The target was UPF0102 protein CAGGBEG34_180034, from Burkholderiaceae.

Target sequence: MMICNTHVKGASFETRALHYLQARALKCVARNVRFRCGEIDLVMRDASSVLVFVEVRARAGSHYGGALASIDQAKRARIQRAAHAYLSGWRGPLPACRFDTVTFDGAQVVWLRNAFSADTV

Starting binder: MIEKRIVRDKKEIKRLIKIAKEEAKRRGLKNISAWLLPTGDPNIRIFAMPMKDKKGNPILTLLISRLN

The two are predicted to dock like this:
């Protein structure tokens, strides 16, 4: 999938998020993973070999909730479906995983670990 | 190679997630949204992810991997 001019800005934030996470000891596994059911911006691996699916967000204007706002349920479902599809083709031992967000809010970078916790179970 | 199963029974989902969380603790894993279930067979891995179906009902999706 080619990124057009309007998507170059998103790719720039994605690269910034990648470098931010790499500086914090995460290793990149894949970028721009796309399926019909959804997409994942970054797939990273932490120091404990946990697979980390990362959604990169940028504040577009003055949204309520800012960097700490939760991703809506439809967006969560799309990301989870994409992660599930990605893991369905995984070769080798399946890892444990989590879902993180990296949000750019002006000059601030907010990394929210385990942003899609299934704590209701 | 990877088998997919869906668990819909709420009691079974709760039981499997409890087992998965205990396994994550034994492995020293933190901030986990989806887990490996213990199998007793090192050639079989079961990955469990809590999700919701199209109607919003809680389900647990399982990916079952067998190593050659």
């Amino acid at each position: 999938m080619m990124i057009c001019n309007t998507h170059v800005k998103g790719a720039s934030f994605e690269t910034r998020a990648l470098h931010y996470l790499q500086a914090r000891a995460l290793k990149c596994v894949a970028r721009n993973v796309r399926f019909r059911c959804g997409e994942i911006d970054l797939v990273m691996r932490d120091a404990s070999s946990v697979l980390v699916f990362v959604e990169v967000r940028a504040r577009a204007g003055s949204h309520y909730g800012g960097a700490l706002a939760s991703i809506d349920q439809a967006k969560r479902a799309r990301i989870q479906r994409a992660a599930h599809a990605y893991l369905s083709g995984w070769r080798g031992p399946l890892p444990a995983c989590r879902f993180d967000t990296v949000t750019f809010d002006g000059a601030q970078v907010v990394w929210l670990r385990n942003a899609f916790s299934a704590d209701t179970v | 190679m990877i088998e997919k199963r869906i668990v819909r029974d709420k009691k079974e989902i709760k039981r499997l997630i409890k087992i998965a969380k205990e396994e994550a603790k034994r492995r020293g894993l933190k901030n986990i949204s989806a887990w490996l279930l213990p199998t007793g067979d090192p050639n079989i891995r079961i990955f469990a992810m809590p999700m919701k179906d199209k109607k919003g009902n809680p389900i647990l999706t399982l990916l079952i991997s067998r190593l050659n």

Every structure and binding effect described here was predicted by computation rather than measured.

The first variant, A34V, underperformed the starting design in silico. A34, in the binder's second strand, had formed a backbone-to-backbone hydrogen bond with target C97, and with valine there the binder could not be placed reliably. Valine can make the same backbone bond, so its branched side chain may have crowded the paired strands.

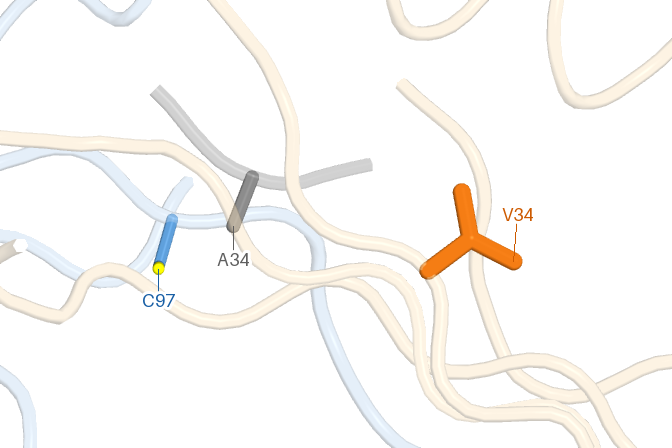
A34V laid onto the earlier pose beside target C97, with the old side chain gray, the new one orange and the target blue. Each close-up shows one of several predicted models, with close polar atoms joined by dashes; only those that persist from model to model count as bonds in the text.

K52R left predicted binding about the same and was not kept. In the binder's third strand, lysine had only grazed target Q73, whereas arginine rested against it and hydrogen-bonded to the backbone of target T120. Binder S33 also gained a bond to the backbone of target F99, while binder N31 lost contact with target N114.

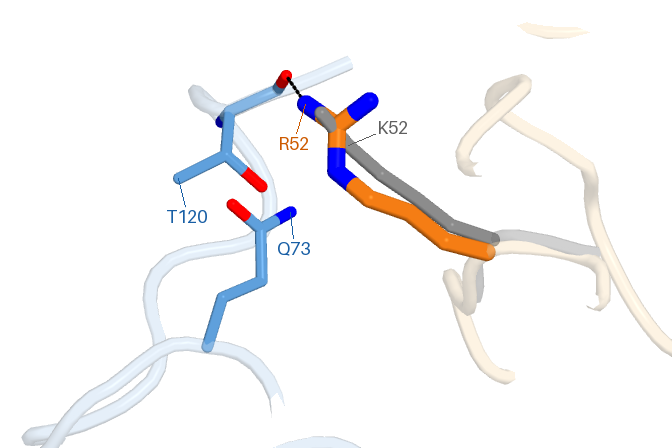
K52R with target Q73 and T120.

For I2N/I32V, the predicted effect was negative. Both binder isoleucines sat in loops, I2 against target S88 and I32 against target V50 and A96, and the variant gave no dependable model of the complex. Each mutation removed nonpolar surface, which could explain the result, but their effects could not be separated.

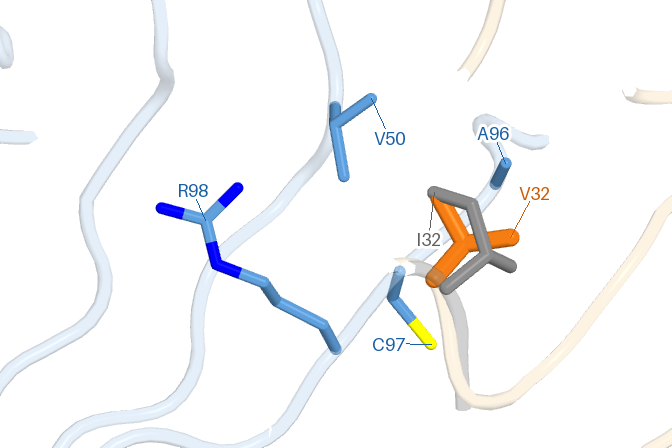
I32V with target V50, A96, C97 and R98.

T61K was about neutral in silico, so the starting design remained the running best. Threonine in the binder's fourth strand had hardly reached target H84, while the longer lysine lay against it. The bond from binder S33 to the backbone of target F99 appeared again, but neither addition brought a clear benefit.

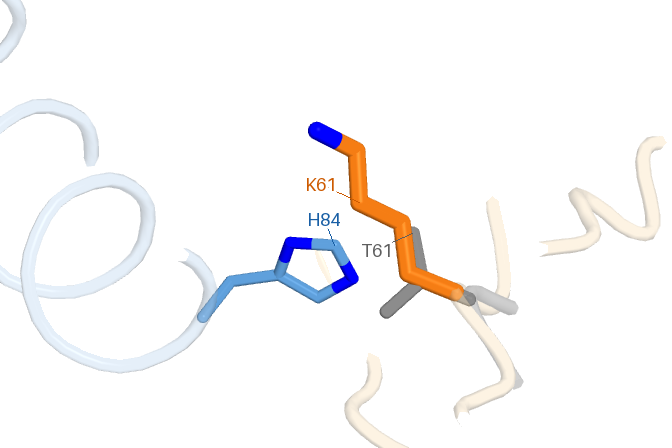
T61K with target H84.

S33L was a predicted loss. Serine in the binder's second strand had paired with the backbone of target C97, touched target R98 and F99, and hydrogen-bonded to target N114. With leucine, the binding mode became uncertain, perhaps because a bulky side chain without a hydroxyl did not suit this partly polar site.

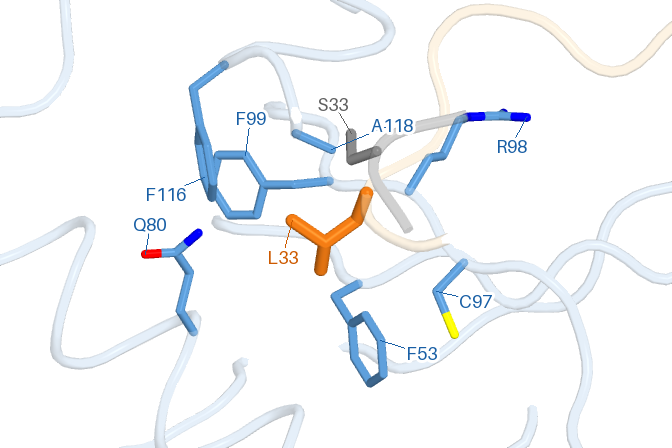
S33L among target residues including C97, R98 and F99.

A34M was predicted to bind worse than the running best. No trustworthy complex emerged, so the fate of the backbone bond to target C97 was unknown. Methionine is flexible and unbranched, which suggested that valine's trouble at this position had been size as much as shape.

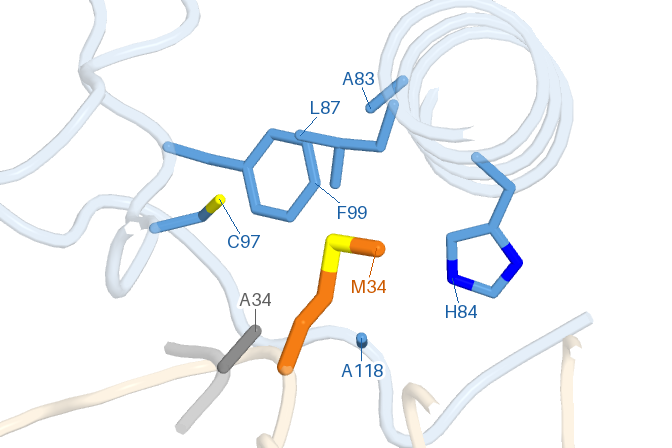
A34M among target residues including L87, C97 and F99.

The pair N31I/F47W underperformed in silico. Binder loop residue N31 had touched target N114, and F47 in the third strand had sat against target L87, L94 and C97. The variant had no well-defined placement. Tryptophan may have been too large for that nonpolar patch, though losing the polar asparagine could also have mattered.

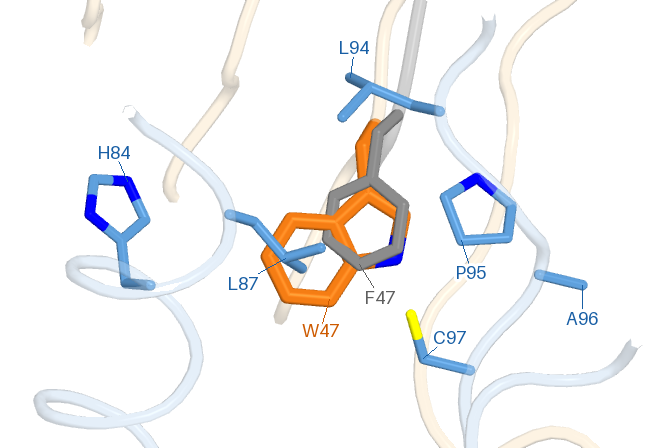
F47W near target residues including L87, L94 and C97.

I32L/A34F also had a negative predicted effect. Binder I32 had covered target V50 and A96, close to where binder A34 paired with target C97, and the new contacts were too uncertain to read. Given the earlier mutations at 34, phenylalanine was the likelier cause, although this variant did not isolate it.

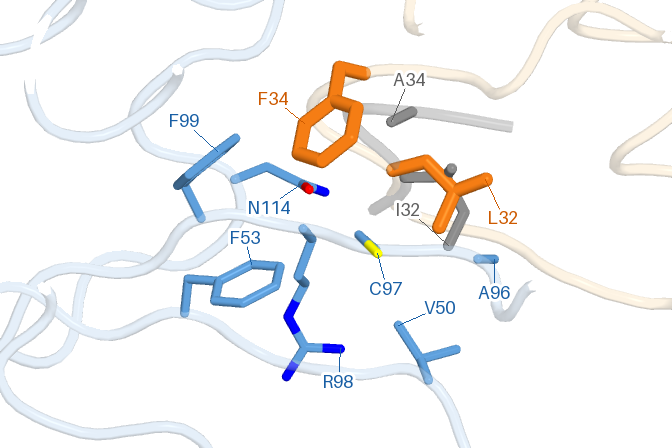
I32L/A34F with target residues including V50, A96, C97 and F99.

M51K gave a predicted loss. Methionine in the binder's third strand had lain against Q80 and R81 on a target helix, and the lysine variant could not be docked with confidence. Putting a positive charge beside that arginine, in place of a nonpolar side chain, was a plausible reason.

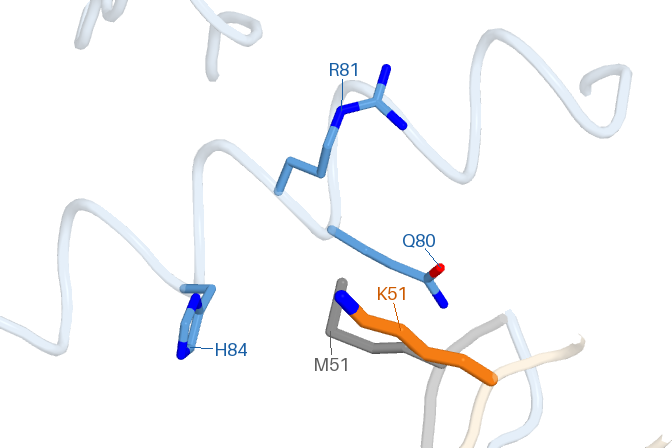
M51K with target Q80, R81 and H84.

With S33E, the binder was predicted to bind worse. Serine's contacts with target C97, R98, F99 and N114 gave way to an unreliable model. Glutamate might have been expected to pair with target R98, but charged and nonpolar replacements had now both fared poorly, suggesting that serine's small size or its hydroxyl mattered more.

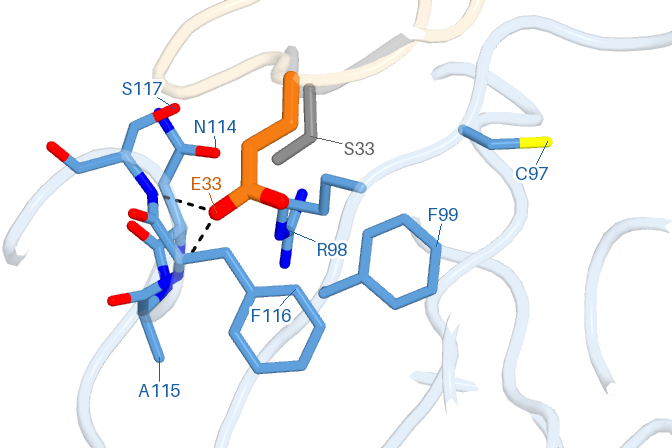
S33E with target residues including C97, R98, F99 and N114.

A34L/L67V underperformed in silico, leaving the starting design as the running best. Binder A34 had bonded to target C97, and L67, in the binder's terminal loop, had touched target G92. The variant yielded no convincing arrangement. This fitted a shortage of room at 34, though a cost from L67V could not be excluded.

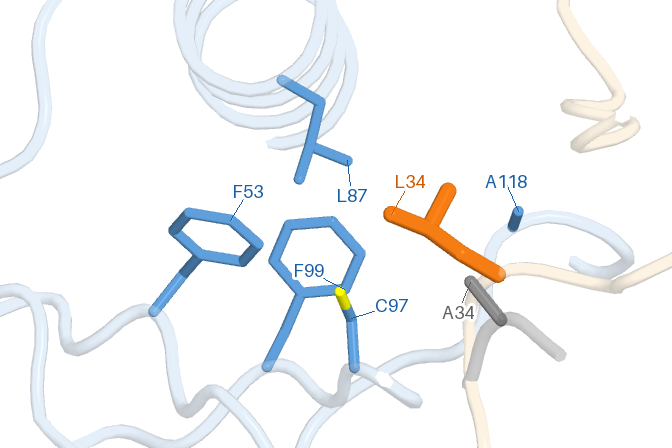
A34L with target residues including L87, C97 and F99.

S65Q produced a large predicted gain and became the running best. Serine in the binder's fourth strand had scarcely reached target L94. Glutamine hydrogen-bonded to the backbone of target G92 and L94 and packed against target P93 and L94. Loops often leave backbone groups free for bonding, and the longer side chain apparently carried its amide far enough to use them.

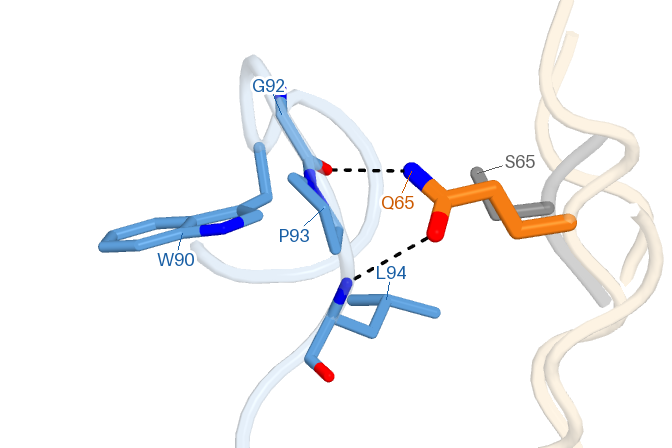
S65Q with target W90, G92, P93 and L94.

On that background, the predicted effect of M51Y/T61Q was negative. Binder M51 had been touching target Q80, R81 and H84, but tyrosine kept only Q80. Binder position 61 contacted target H84 both before and after. Elsewhere, binder M49 picked up target A83 and binder I32 lost target A96. A poorer fit of the rigid ring against the helix seemed plausible, but neither mutation was tested alone.

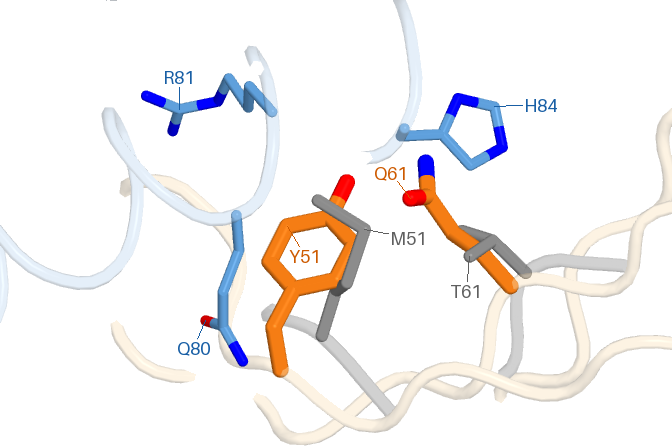
M51Y/T61Q with target Q80, R81 and H84.

I2W was predicted to bind far worse. In the running best, binder I2 had nestled against target S88 and L94, and with tryptophan no credible binding mode remained. The large indole probably did not fit where the compact isoleucine had, even this close to the end of the chain.

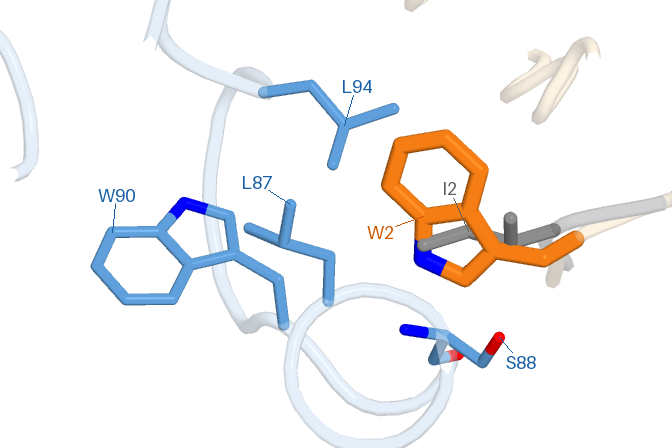
I2W laid onto the earlier pose, with target L87, S88, W90 and L94.

R45M/L62Y brought a large predicted loss. R45, in the binder's third strand, had leaned on target P93 and hydrogen-bonded to the backbone of target L94, whereas methionine only brushed both. Position 62, in the fourth strand, made just marginal contact with target H84 either way. Losing the arginine's hold on the loop was the more visible explanation, although tyrosine may have contributed.

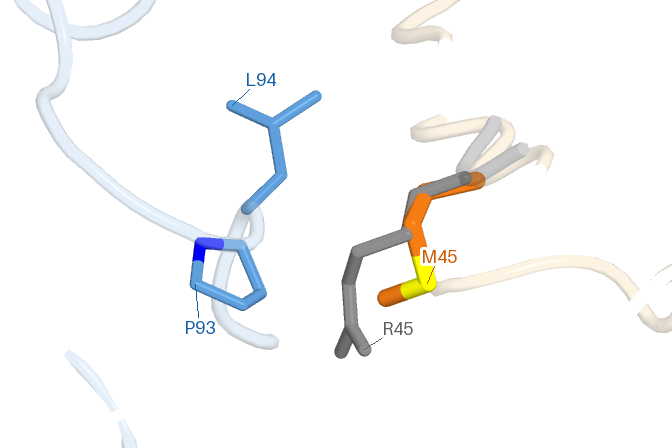
R45M with target P93 and L94.

I32L outperformed the running best in silico by a wide margin and was carried forward with S65Q. Leucine touched target V50 and A96 just as isoleucine had, so its own contacts did not explain the gain. Its different branching may have let the interface settle: binder L29, L36 and M49 gained contacts with target V50, A96 and H84, respectively, while binder N31 lost target N114 and binder M49 lost target Q80. The result also pointed to A34F as the problem in I32L/A34F, though that variant had lacked S65Q.

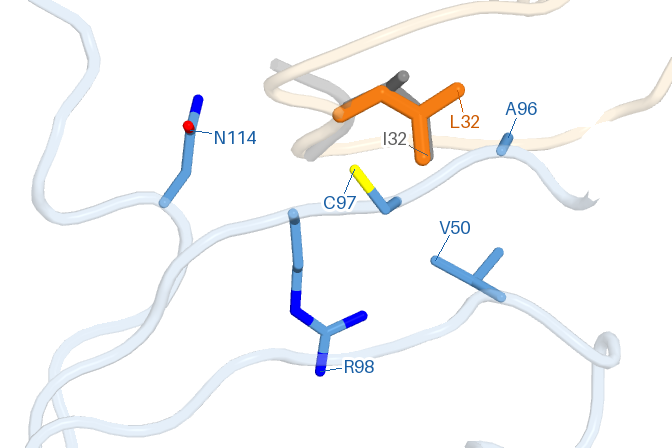
I32L with target V50, A96, C97, R98 and N114.

K52R, tried on this new background, made no appreciable difference to predicted binding and was not kept. The binder's lysine had no stable partner on the target, and arginine merely skimmed target Q73 and D119. Binder L63 also lost its contact with target L94.

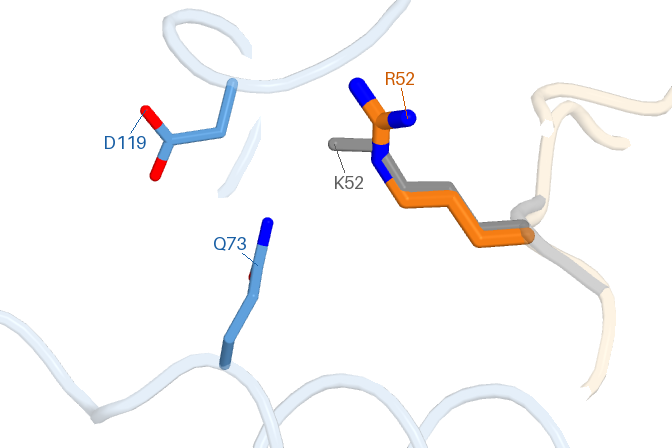
K52R with target Q73 and D119.

F47L/K52R was predicted to bind better and became the running best. Binder F47 had contacted target L87, L94 and C97, while leucine kept only L87, and binder R52 just grazed target Q73. Binder M49 gained target L87 but lost target F99, binder L36 lost target L94, and the backbone of binder P50 lost its hydrogen bond to target Q80. Since K52R alone had been neutral on the same background, F47L probably supplied the gain. The mostly lost contacts did not explain it, though a smaller side chain may have eased crowding.

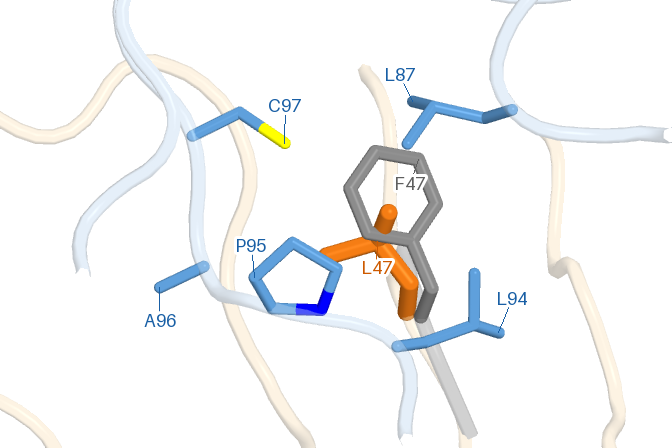
F47L with target L87, L94, P95, A96 and C97.

The best design overall carried I32L/F47L/K52R/S65Q. It was predicted to bind far better than the starting design, and its interface was modelled with confidence.

Final binder: MIEKRIVRDKKEIKRLIKIAKEEAKRRGLKNLSAWLLPTGDPNIRILAMPMRDKKGNPILTLLIQRLN

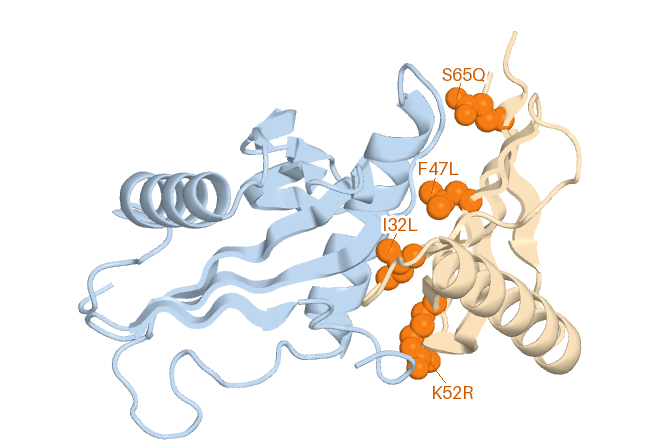
The final complex, with the target pale blue, the binder pale orange and the I32L/F47L/K52R/S65Q side chains as orange spheres.

Against this target, the predictions favored a binder strand that paired with the backbone of target C97 through two small residues: S33, which also hydrogen-bonded to target F99 and N114, and A34. Next to them, leucine was preferred to isoleucine at binder position 32, over target V50 and A96. The target loop from G92 to L94 appeared to call for long polar side chains able to bond to its backbone, supplied by binder Q65 and R45.

Along the target helix from R81 to S88, the predictions favored medium-sized nonpolar side chains, namely binder I2, L47, M49, M51 and L63, although M49 and L63 were never varied. Extra contacts from binder positions 52 and 61 made little difference on their own. The changes to avoid were larger residues at binder positions 33 and 34, tryptophan at 2 and lysine at 51. On the weaker evidence of paired mutations, the predictions also argued against tryptophan at 47, tyrosine at 51 and giving up the arginine at 45.